Binding the active-site face of thioredoxin with a minibinder

The surface around the catalytic cysteines of thioredoxin poses a problem of mixed chemistry. Aromatic rings, prolines and exposed backbone groups lie close to charged side chains, and a binder must displace water from this surface while compensating for any polar group it buries. Here a 75-residue minibinder is varied against that site.

Target sequence: MADAELENIRKNIYNSILNAKKPEKVKNMEGKSVELNDSNFDQIVNKPGLTVVDFWAEWCAPCRFVSPVLDELAKEYAGKLVLGKLNVDLNPQVSARFMIRSIPTIMFFKDGKPVDTVIGALPKPMIETKIKKNLN

Starting binder: QNYFFMTREGARRLRRKFRELEREGVELTLEELIRIVRRILGISDEEFDSLAEIAFRLGISEEEFVRLFIESYSQ

This is the structural model for those sequences.
């Protein structure tokens, strides 16, 4: 009975994962995130306008909470911002340059200059407030 | 105020704890499991009083919060 209760918890969680496991279809060009790396970071971030960078890693559970929120916002603000995502394990040069140690770290760049930084997963309304502040 | 974040060391502690619980066959309710996760991650009571509040701040359901944590650190 005790082992069955733990197994019921796992089963319920597994069923929830099955409902959330479907991959989204590939999006059109606007509103898609850009995969950032040590080679392309400056090219992308230095473009005019607002670039939002999500620093993440596979071992970061809270990164999984914020990533879909950022994807929604990138779609809602298509043409007004660029969303970039950088894996800190695969890109040690950019990660070291900005001294990224706690993730998710969300950095906001306006016309190539950092204008805001948030460490940790924050709710959609708070991210959106920072986006609007930096659009004009 | 800091939002919910992870370091590499925090992730290692969670994986170690979940492996320990599985090996010992420890019986936990969902609430007890969540309390262990909160304690290991250093989520203070002054910021979060319950799972519902943590999930609300993250904009997800309580079930989704627990699911993602279990998926991330039990394997």
């Amino acid at each position: 009975m005790a082992d069955a209760e733990l197994e019921n918890i796992r089963k319920n969680i597994y069923n929830s994962i099955l409902n959330a496991k479907k991959p989204e279809k590939v999006k059109n060009m606007e509103g898609k995130s850009v995969e950032l790396n040590d080679s392309n970071f400056d090219q992308i971030v230095n473009k005019p306008g607002l670039t939002v960078v999500d620093f993440w890693a596979e071992w970061c559970a809270p990164c999984r909470f914020v990533s879909p929120v950022l994807d929604e916002l990138a779609k809602e603000y298509a043409g007004k911002l660029v969303l970039g995502k950088l894996n800190v394990d695969l890109n040690p040069q950019v990660s070291a340059r900005f001294m990224i140690r706690s993730i998710p770290t969300i950095m906001f760049f306006k016309d190539g200059k950092p204008v805001d930084t948030v460490i940790g997963a924050l709710p959609k309304p708070m991210i959106e407030t920072k986006i609007k502040k930096n659009l004009n | 105020q800091n939002y919910f974040f992870m370091t590499r060391e925090g992730a290692r502690r969670l994986r170690r704890k979940f492996r320990e619980l599985e090996r010992e066959g420890v019986e936990l309710t969902l609430e007890e499991l969540i309390r262990i996760v909160r304690r290991i991650l250093g989520i203070s009571d002054e910021e979060f009083d319950s799972l519902a509040e943590i999930a609300f701040r993250l904009g997800i359901s309580e079930e989704e919060f627990v699911r993602l944590f279990i998926e991330s650190y039990s394997q």

All structures, and all verdicts on whether binding improves, weakens or holds, come from computation rather than measurement. In the starting complex, binder residues 3 to 6 form a loop along the site, helix 1 meets target W59, and helices 3 and 4 approach target F65. Each mutant carries three swaps in the binder and is compared with the reference, the best design so far. Its swaps are carried forward only if it becomes the new reference.

(1) The swaps are R to I at position 57, L to R at 58 and F to L at 69. By the model, the mutant is about as likely to bind as the starting design, which remains the reference. There, binder L58 and F69 both lie against target F65, while binder R57 has no stable partner. The mutant cannot be placed reliably, so the contacts do not explain why these changes make so little difference.

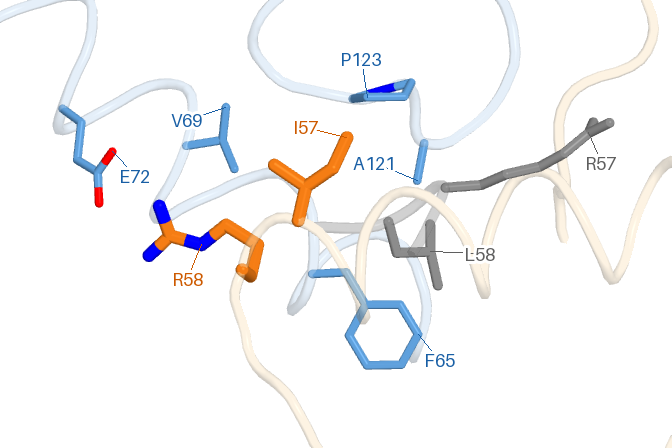
L to R at 58 and R to I at 57, overlaid on the reference pose near target F65, V69 and E72, with old side chains gray, new ones orange and target residues blue. Only one of the repeated predictions is pictured each time, with dashes for its possible hydrogen bonds; the discussion ignores those that don't recur across predictions.

(2) Changing R to S at position 8, E to D at 27 and V to A at 66 gives a mutant that the model finds less likely to bind. In helix 1 of the reference, R8 rests on target W59 and forms a salt bridge with target D89. Serine has neither the reach nor the charge to do this, a plausible cost, although the mutant's pose is uncertain.

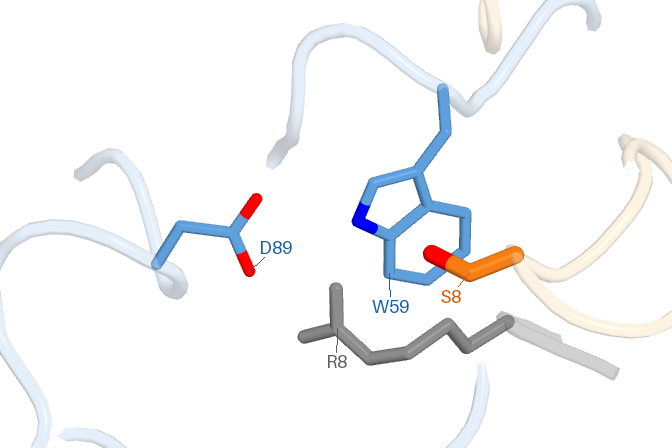
R to S at 8, overlaid on the reference pose beside target W59 and D89.

(3) This mutant combines F to V at position 4, M to N at 6 and L to E at 58, and is predicted to be less likely to bind. Binder F4 originally covers target P62 and F65, binder M6 covers target W59, C60 and P62, and binder L58 meets target F65. No dependable pose emerges, but smaller or more polar side chains probably suit these nonpolar partners poorly.

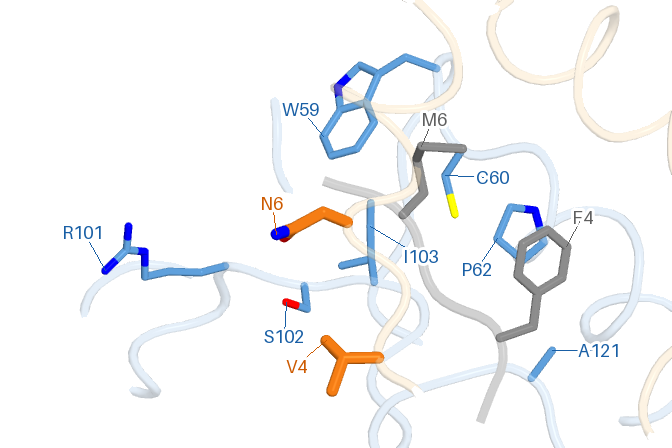
F to V at 4 and M to N at 6, overlaid on the reference pose near target W59, C60 and P62.

(4) With F to Y at position 5, I to L at 54 and S to A at 72, the mutant is much more likely to bind, by the model, and becomes the reference. Binder I54 had no lasting contact, whereas L54 reaches target V66, V69 and A121, and its helix 3 neighbours L51 and A55 now meet target P62 and F65, respectively. Binder Y5 stays against target S102 and I119. Position 72 trades a hydrogen bond to target R64 for packing against target A61 and R64. Closer seating of helix 3 may explain the gain, though no swap is isolated.

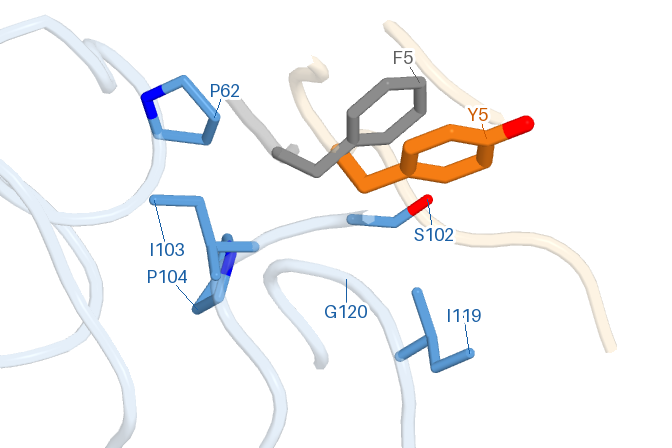
F to Y at 5, among target S102, I103, P104 and I119.

(5) The swaps are R to K at position 23, L to R at 68 and Y to F at 73. The model rates this mutant more likely to bind, making it the new reference. Binder K23 stays off the target, and R68 still touches target F65, presumably through its aliphatic stem. Binder F73 keeps target A61 but gives up contact with target W59 and the tyrosine's hydrogen bonds to the target backbone. A new hydrogen bond from binder S50 to the backbone of target A121 may compensate.

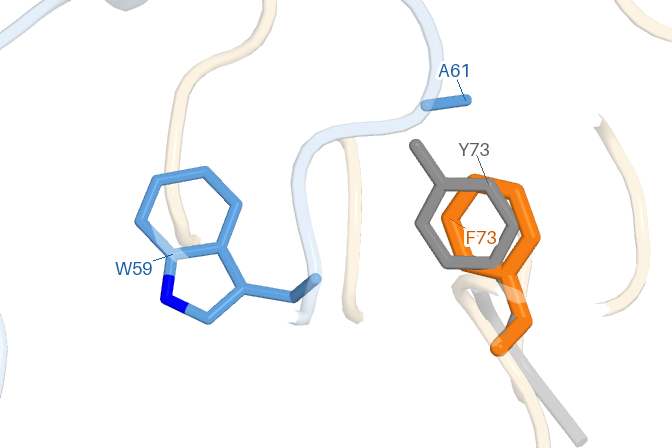
Y to F at 73 beside target W59 and A61, with the old binder overlaid on the new pose.

(6) Swapping F to M at position 4, L to F at 30 and L to F at 54 leaves the binder less likely to bind, by the model. Positions 4 and 54 keep their partners, and position 30 has none. However, binder Y3 loses target V118, and the hydrogen bond from binder S50 disappears. The bulkier ring at 54 may disturb the surrounding fit without reaching anything new.

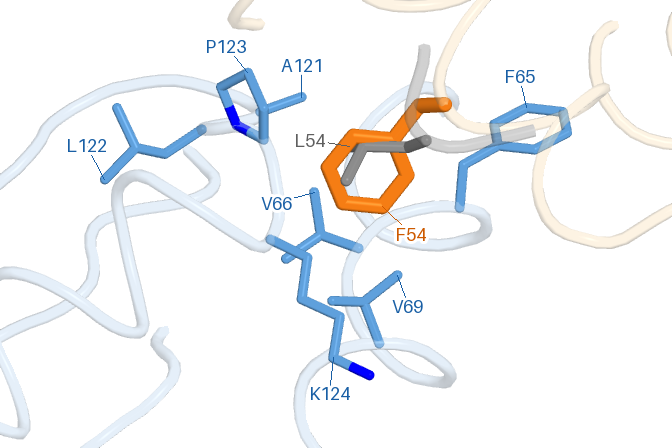
L to F at 54, against target F65, V66, V69 and A121.

(7) Here the swaps are E to R at position 31, F to Y at 56 and F to Y at 65. The mutant is predicted to be much less likely to bind. Only position 65 of these touches the target, meeting target F65 with either ring, while binder L58 loses that same partner. An added hydroxyl could unsettle this nonpolar cluster, but the modest contact changes hardly explain so large a drop.

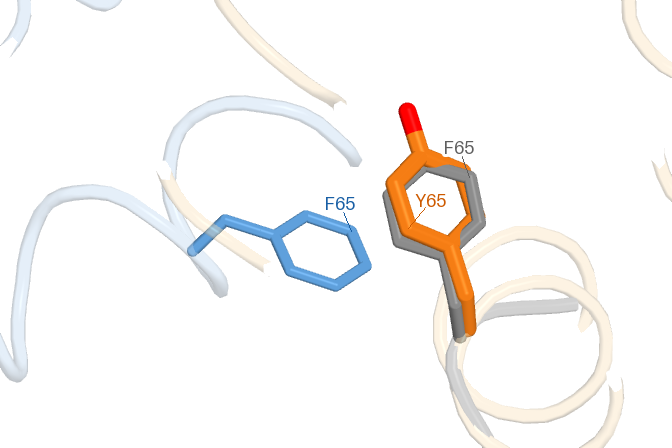
F to Y at binder position 65, next to target F65.

(8) F to Q at position 4, R to H at 8 and A to L at 11 together make the design much less likely to bind, by the model. In the reference, binder F4 covers target P62, and binder R8 and A11 both touch target W59. The new arrangement is unresolved. Glutamine probably covers proline less well, histidine is unlikely to preserve the salt bridge to target D89, and leucine may crowd the tryptophan.

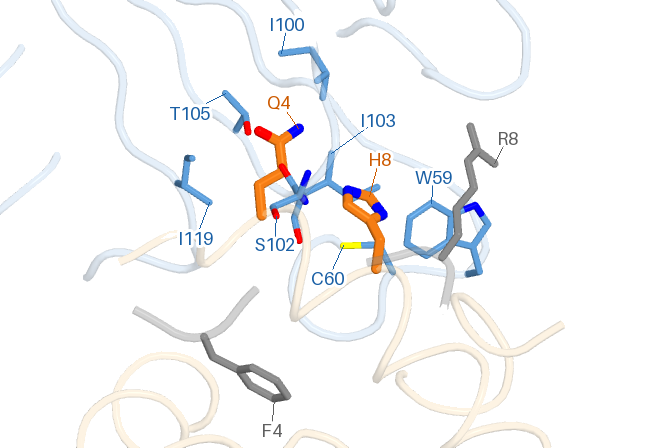
F to Q at 4 and R to H at 8, overlaid on the reference pose near target W59, C60 and I103.

(9) The mutant carries T to S at position 7, I to L at 36 and E to P at 62, and the model judges it far less likely to bind. Binder residue 7 only grazes target W59, R101 and S102 in either form, and the other two positions make no stable contact. Binder M6 loses target C60, but the contacts otherwise explain little. Proline, which lacks a backbone NH, might distort helix 4.

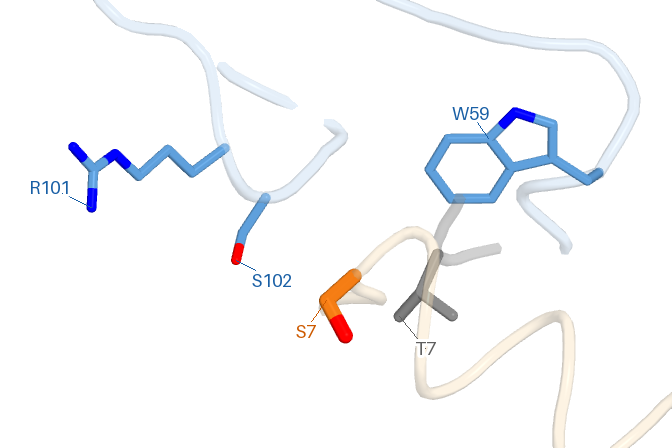
T to S at 7, near target W59, R101 and S102.

(10) After swaps of F to L at position 56, F to D at 65 and F to W at 69, the design is much less likely to bind, according to the model. Binder D65 abandons target F65, and W69 leaves target A61 to brush target R64. The binder shifts, with its L51 losing target P62 and F65 and its L56 skimming target I13 and S16. The helix 4 phenylalanines may therefore help hold the helices over the site.

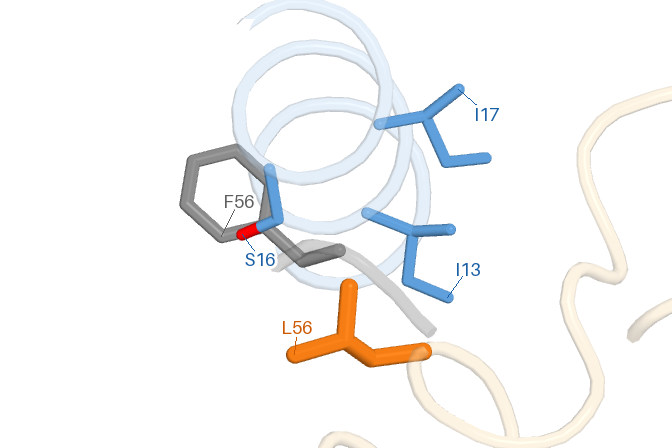
F to L at 56 near target I13, S16 and I17, with the old binder overlaid on the new pose.

(11) The swaps are E to Y at position 31, D to V at 45 and L to F at 58. By the model, this mutant is less likely to bind. Previously unengaged, binder positions 31 and 45 now reach the target's N-terminal stretch, at L6 and at E5 and I9, respectively. Position 58 keeps target P68 and V69 but exchanges target F65 for E72, and binder L54 and I60 also lose that ring. Peripheral gains apparently fail to repay the loss of central packing.

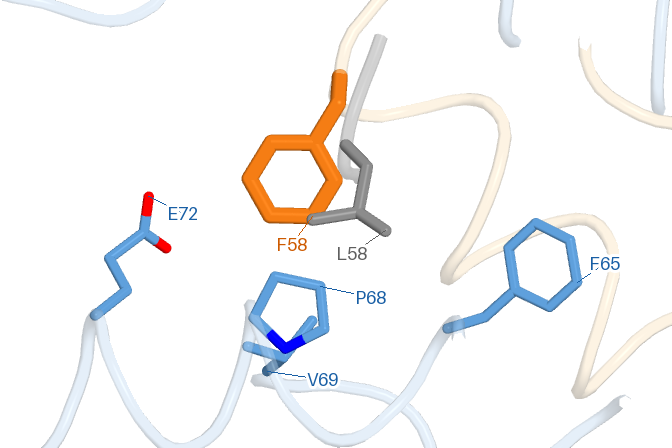
L to F at 58, among target F65, P68, V69 and E72.

(12) With Y to D at position 3, R to K at 8 and R to P at 15, the mutant is computed to be far less likely to bind. Binder Y3 in the reference spreads over target V118 and G120 through P123, a surface that a short carboxylate would cover poorly. Binder R15 only brushes target W59, but proline could disrupt helix 1, which carries the salt bridge at position 8. Without a reliable pose, both explanations remain tentative.

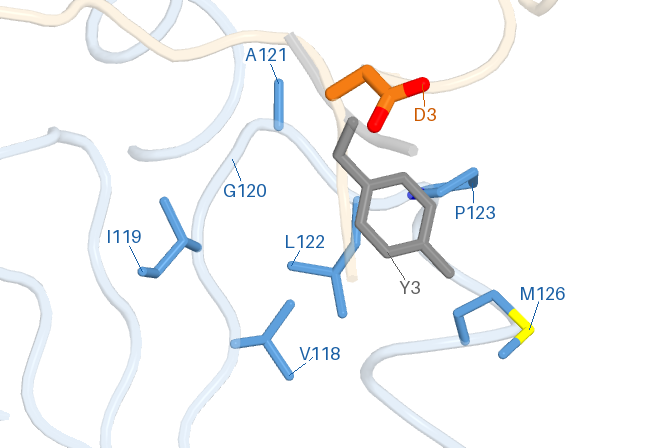
Y to D at 3, overlaid on the reference pose along target V118 to P123 and M126.

(13) This mutant has E to I at position 53, L to R at 58 and F to Y at 69. The model finds it much less likely to bind. Beforehand, binder E53 touches target P123, binder L58 spans target F65, P68 and V69, and binder F69 meets target A61. The mutant's placement is uncertain. Arginine at 58 accompanied no change in mutant 1, so any penalty for its charge may depend on the closer seating of helix 3.

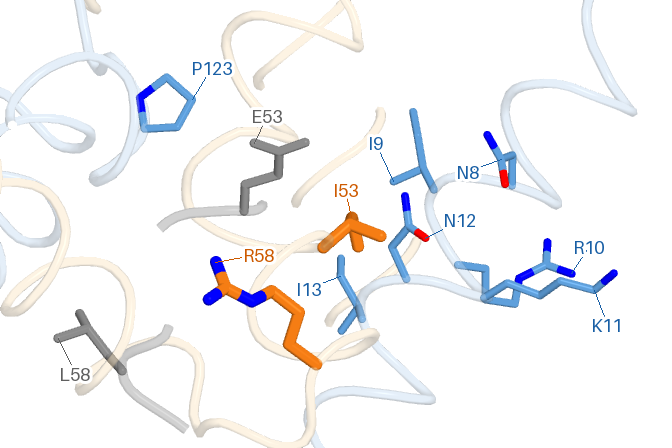
L to R at 58 and E to I at 53, overlaid on the reference pose, with target N8 to I13 and P123.

(14) Changing D to M at position 49, F to M at 65 and A to M at 72 yields a design much less likely to bind, by the model. Binder M49 stays unengaged, and M72 adds target C60 to the alanine's partners. Binder residues 65 and 68, however, both lose target F65. A flexible methionine may replace the ring poorly, or extra bulk at 72 may push helix 4 away.

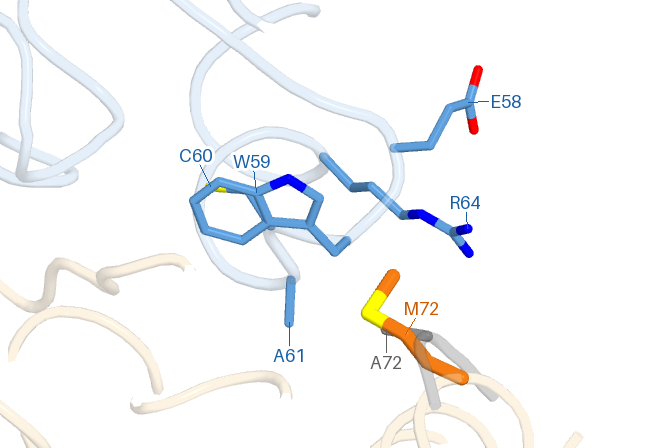
A to M at 72 near target W59, C60, A61 and R64, with the old binder overlaid on the new pose.

(15) The swaps R to A at position 38, L to M at 51 and L to K at 58 give a mutant predicted to be far less likely to bind. Binder R38 has no regular partner in the reference, whereas both leucines help enclose target F65. The model settles on no clear pose, but bringing a lysine's charge to this nonpolar patch is a plausible liability.

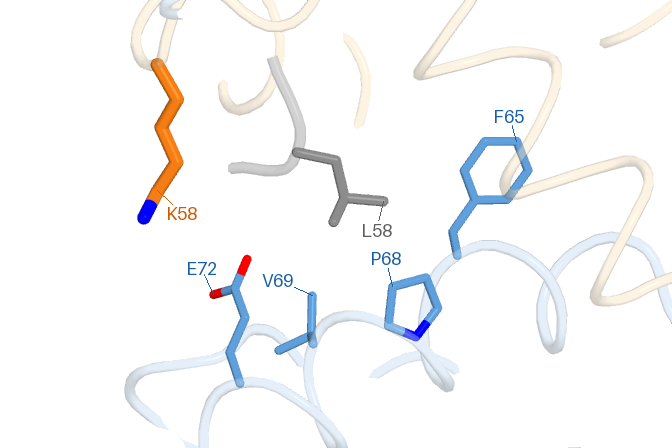
L to K at 58, overlaid on the reference pose near target F65, P68, V69 and E72.

(16) The swaps are F to L at position 4, M to L at 6 and I to A at 34. This mutant is more likely to bind, by the model, and becomes the reference. Binder L4 keeps target P62, binder L6 keeps target W59, C60 and P62, and their backbone hydrogen bonds to target A121 and I103 persist. Position 34 remains off the interface. Binder Y3 exchanges target V118 for M126, while binder S50 loses its hydrogen bond and L54 loses target V66. Leucines may fit the loop's site more neatly, though the contacts offer no clear explanation.

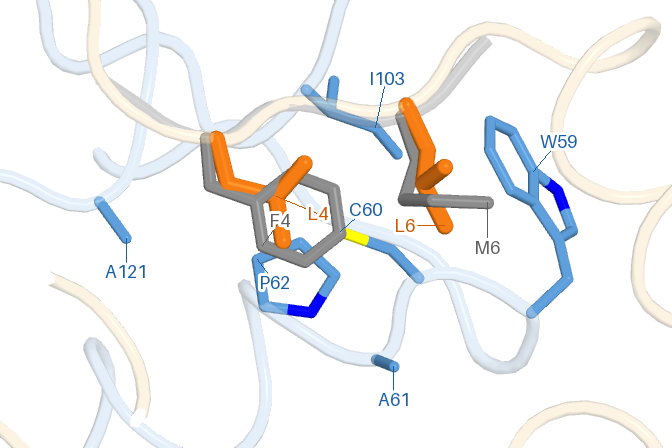
M to L at 6 and F to L at 4, with target W59, C60, P62, I103 and A121.

(17) Combining L to M at position 4, Y to F at 5 and A to D at 72 makes the design much less likely to bind, according to the model. Both loop positions keep their contacts, and binder D72 even adds a salt bridge to target R64. Stripping water from a carboxylate beside target A61 may cost more than that bridge returns, but the loop swaps could also contribute.

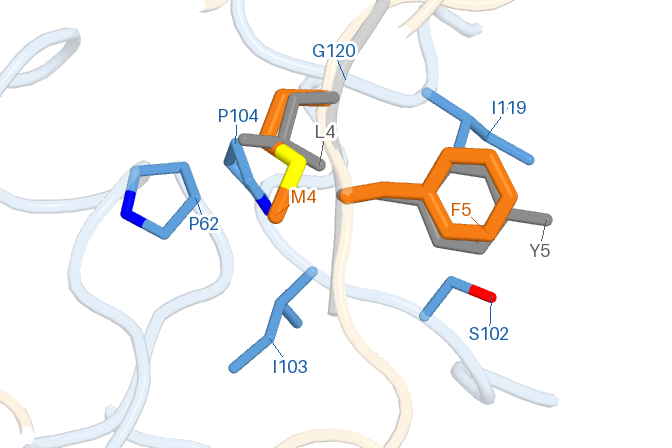
Y to F at 5 and L to M at 4, near target P62, S102 and I119.

(18) The mutant carries Y to F at position 5, L to N at 6 and I to F at 60. By the model, it is far less likely to bind. In the reference, binder Y5 meets target S102 and I119, binder L6 covers target W59, C60 and P62, and binder I60 touches target F65. No trustworthy pose is available. As in mutant 3, asparagine at 6 would bring a polar amide to a nonpolar surface, though neither mutant isolates its effect.

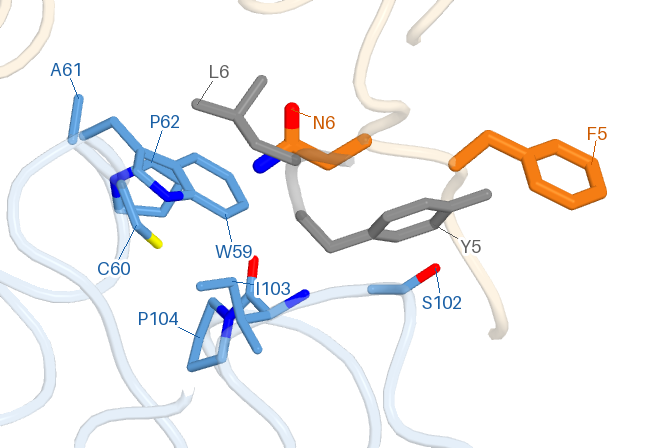
L to N at 6 and Y to F at 5, overlaid on the reference pose near target W59, C60, P62 and S102.

The best design overall is mutant 16, which also inherits the swaps of mutants 4 and 5. Its interface is confidently predicted, and by the model it is much more likely to bind than the starting design.

Final binder: QNYLYLTREGARRLRRKFRELEKEGVELTLEELARIVRRILGISDEEFDSLAELAFRLGISEEEFVRRFIEAFSQ

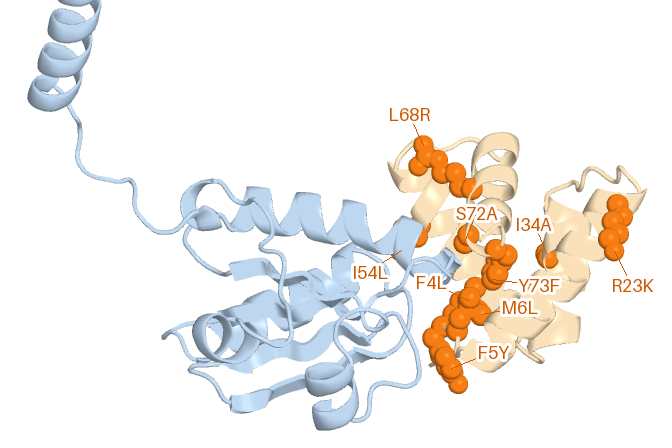
The whole final complex, with the target pale blue, the binder pale orange and side chains that differ from the start as orange spheres.

The predictions favor a binder that combines backbone pairing with closely fitted nonpolar packing. In the loop, binder positions 4 and 6 hydrogen bond to the backbone of target A121 and I103, with leucines covering the surface around target P62. Tyrosines at 3 and 5 lie along the adjacent target segments. Arginine at 8 spans target W59 and D89, with a small alanine at 11 beside the tryptophan.

Across the helices, the favored design has leucines at 51, 54 and 58 over the target patch from P62 to V69, and surrounds target F65 with help from binder A55, I60, F65 and R68. Binder F69, A72 and F73 cover target A61. The predictions discourage polar side chains at 4 and 6, charge at 3, 58 or 72, extra bulk at 54, 58 or 72, replacement of binder F65, and proline in the helices. Because every swap came with two others, these preferences are inferences from combinations, but they suggest that an added salt bridge or peripheral contact is worth less than a well-fitted nonpolar centre.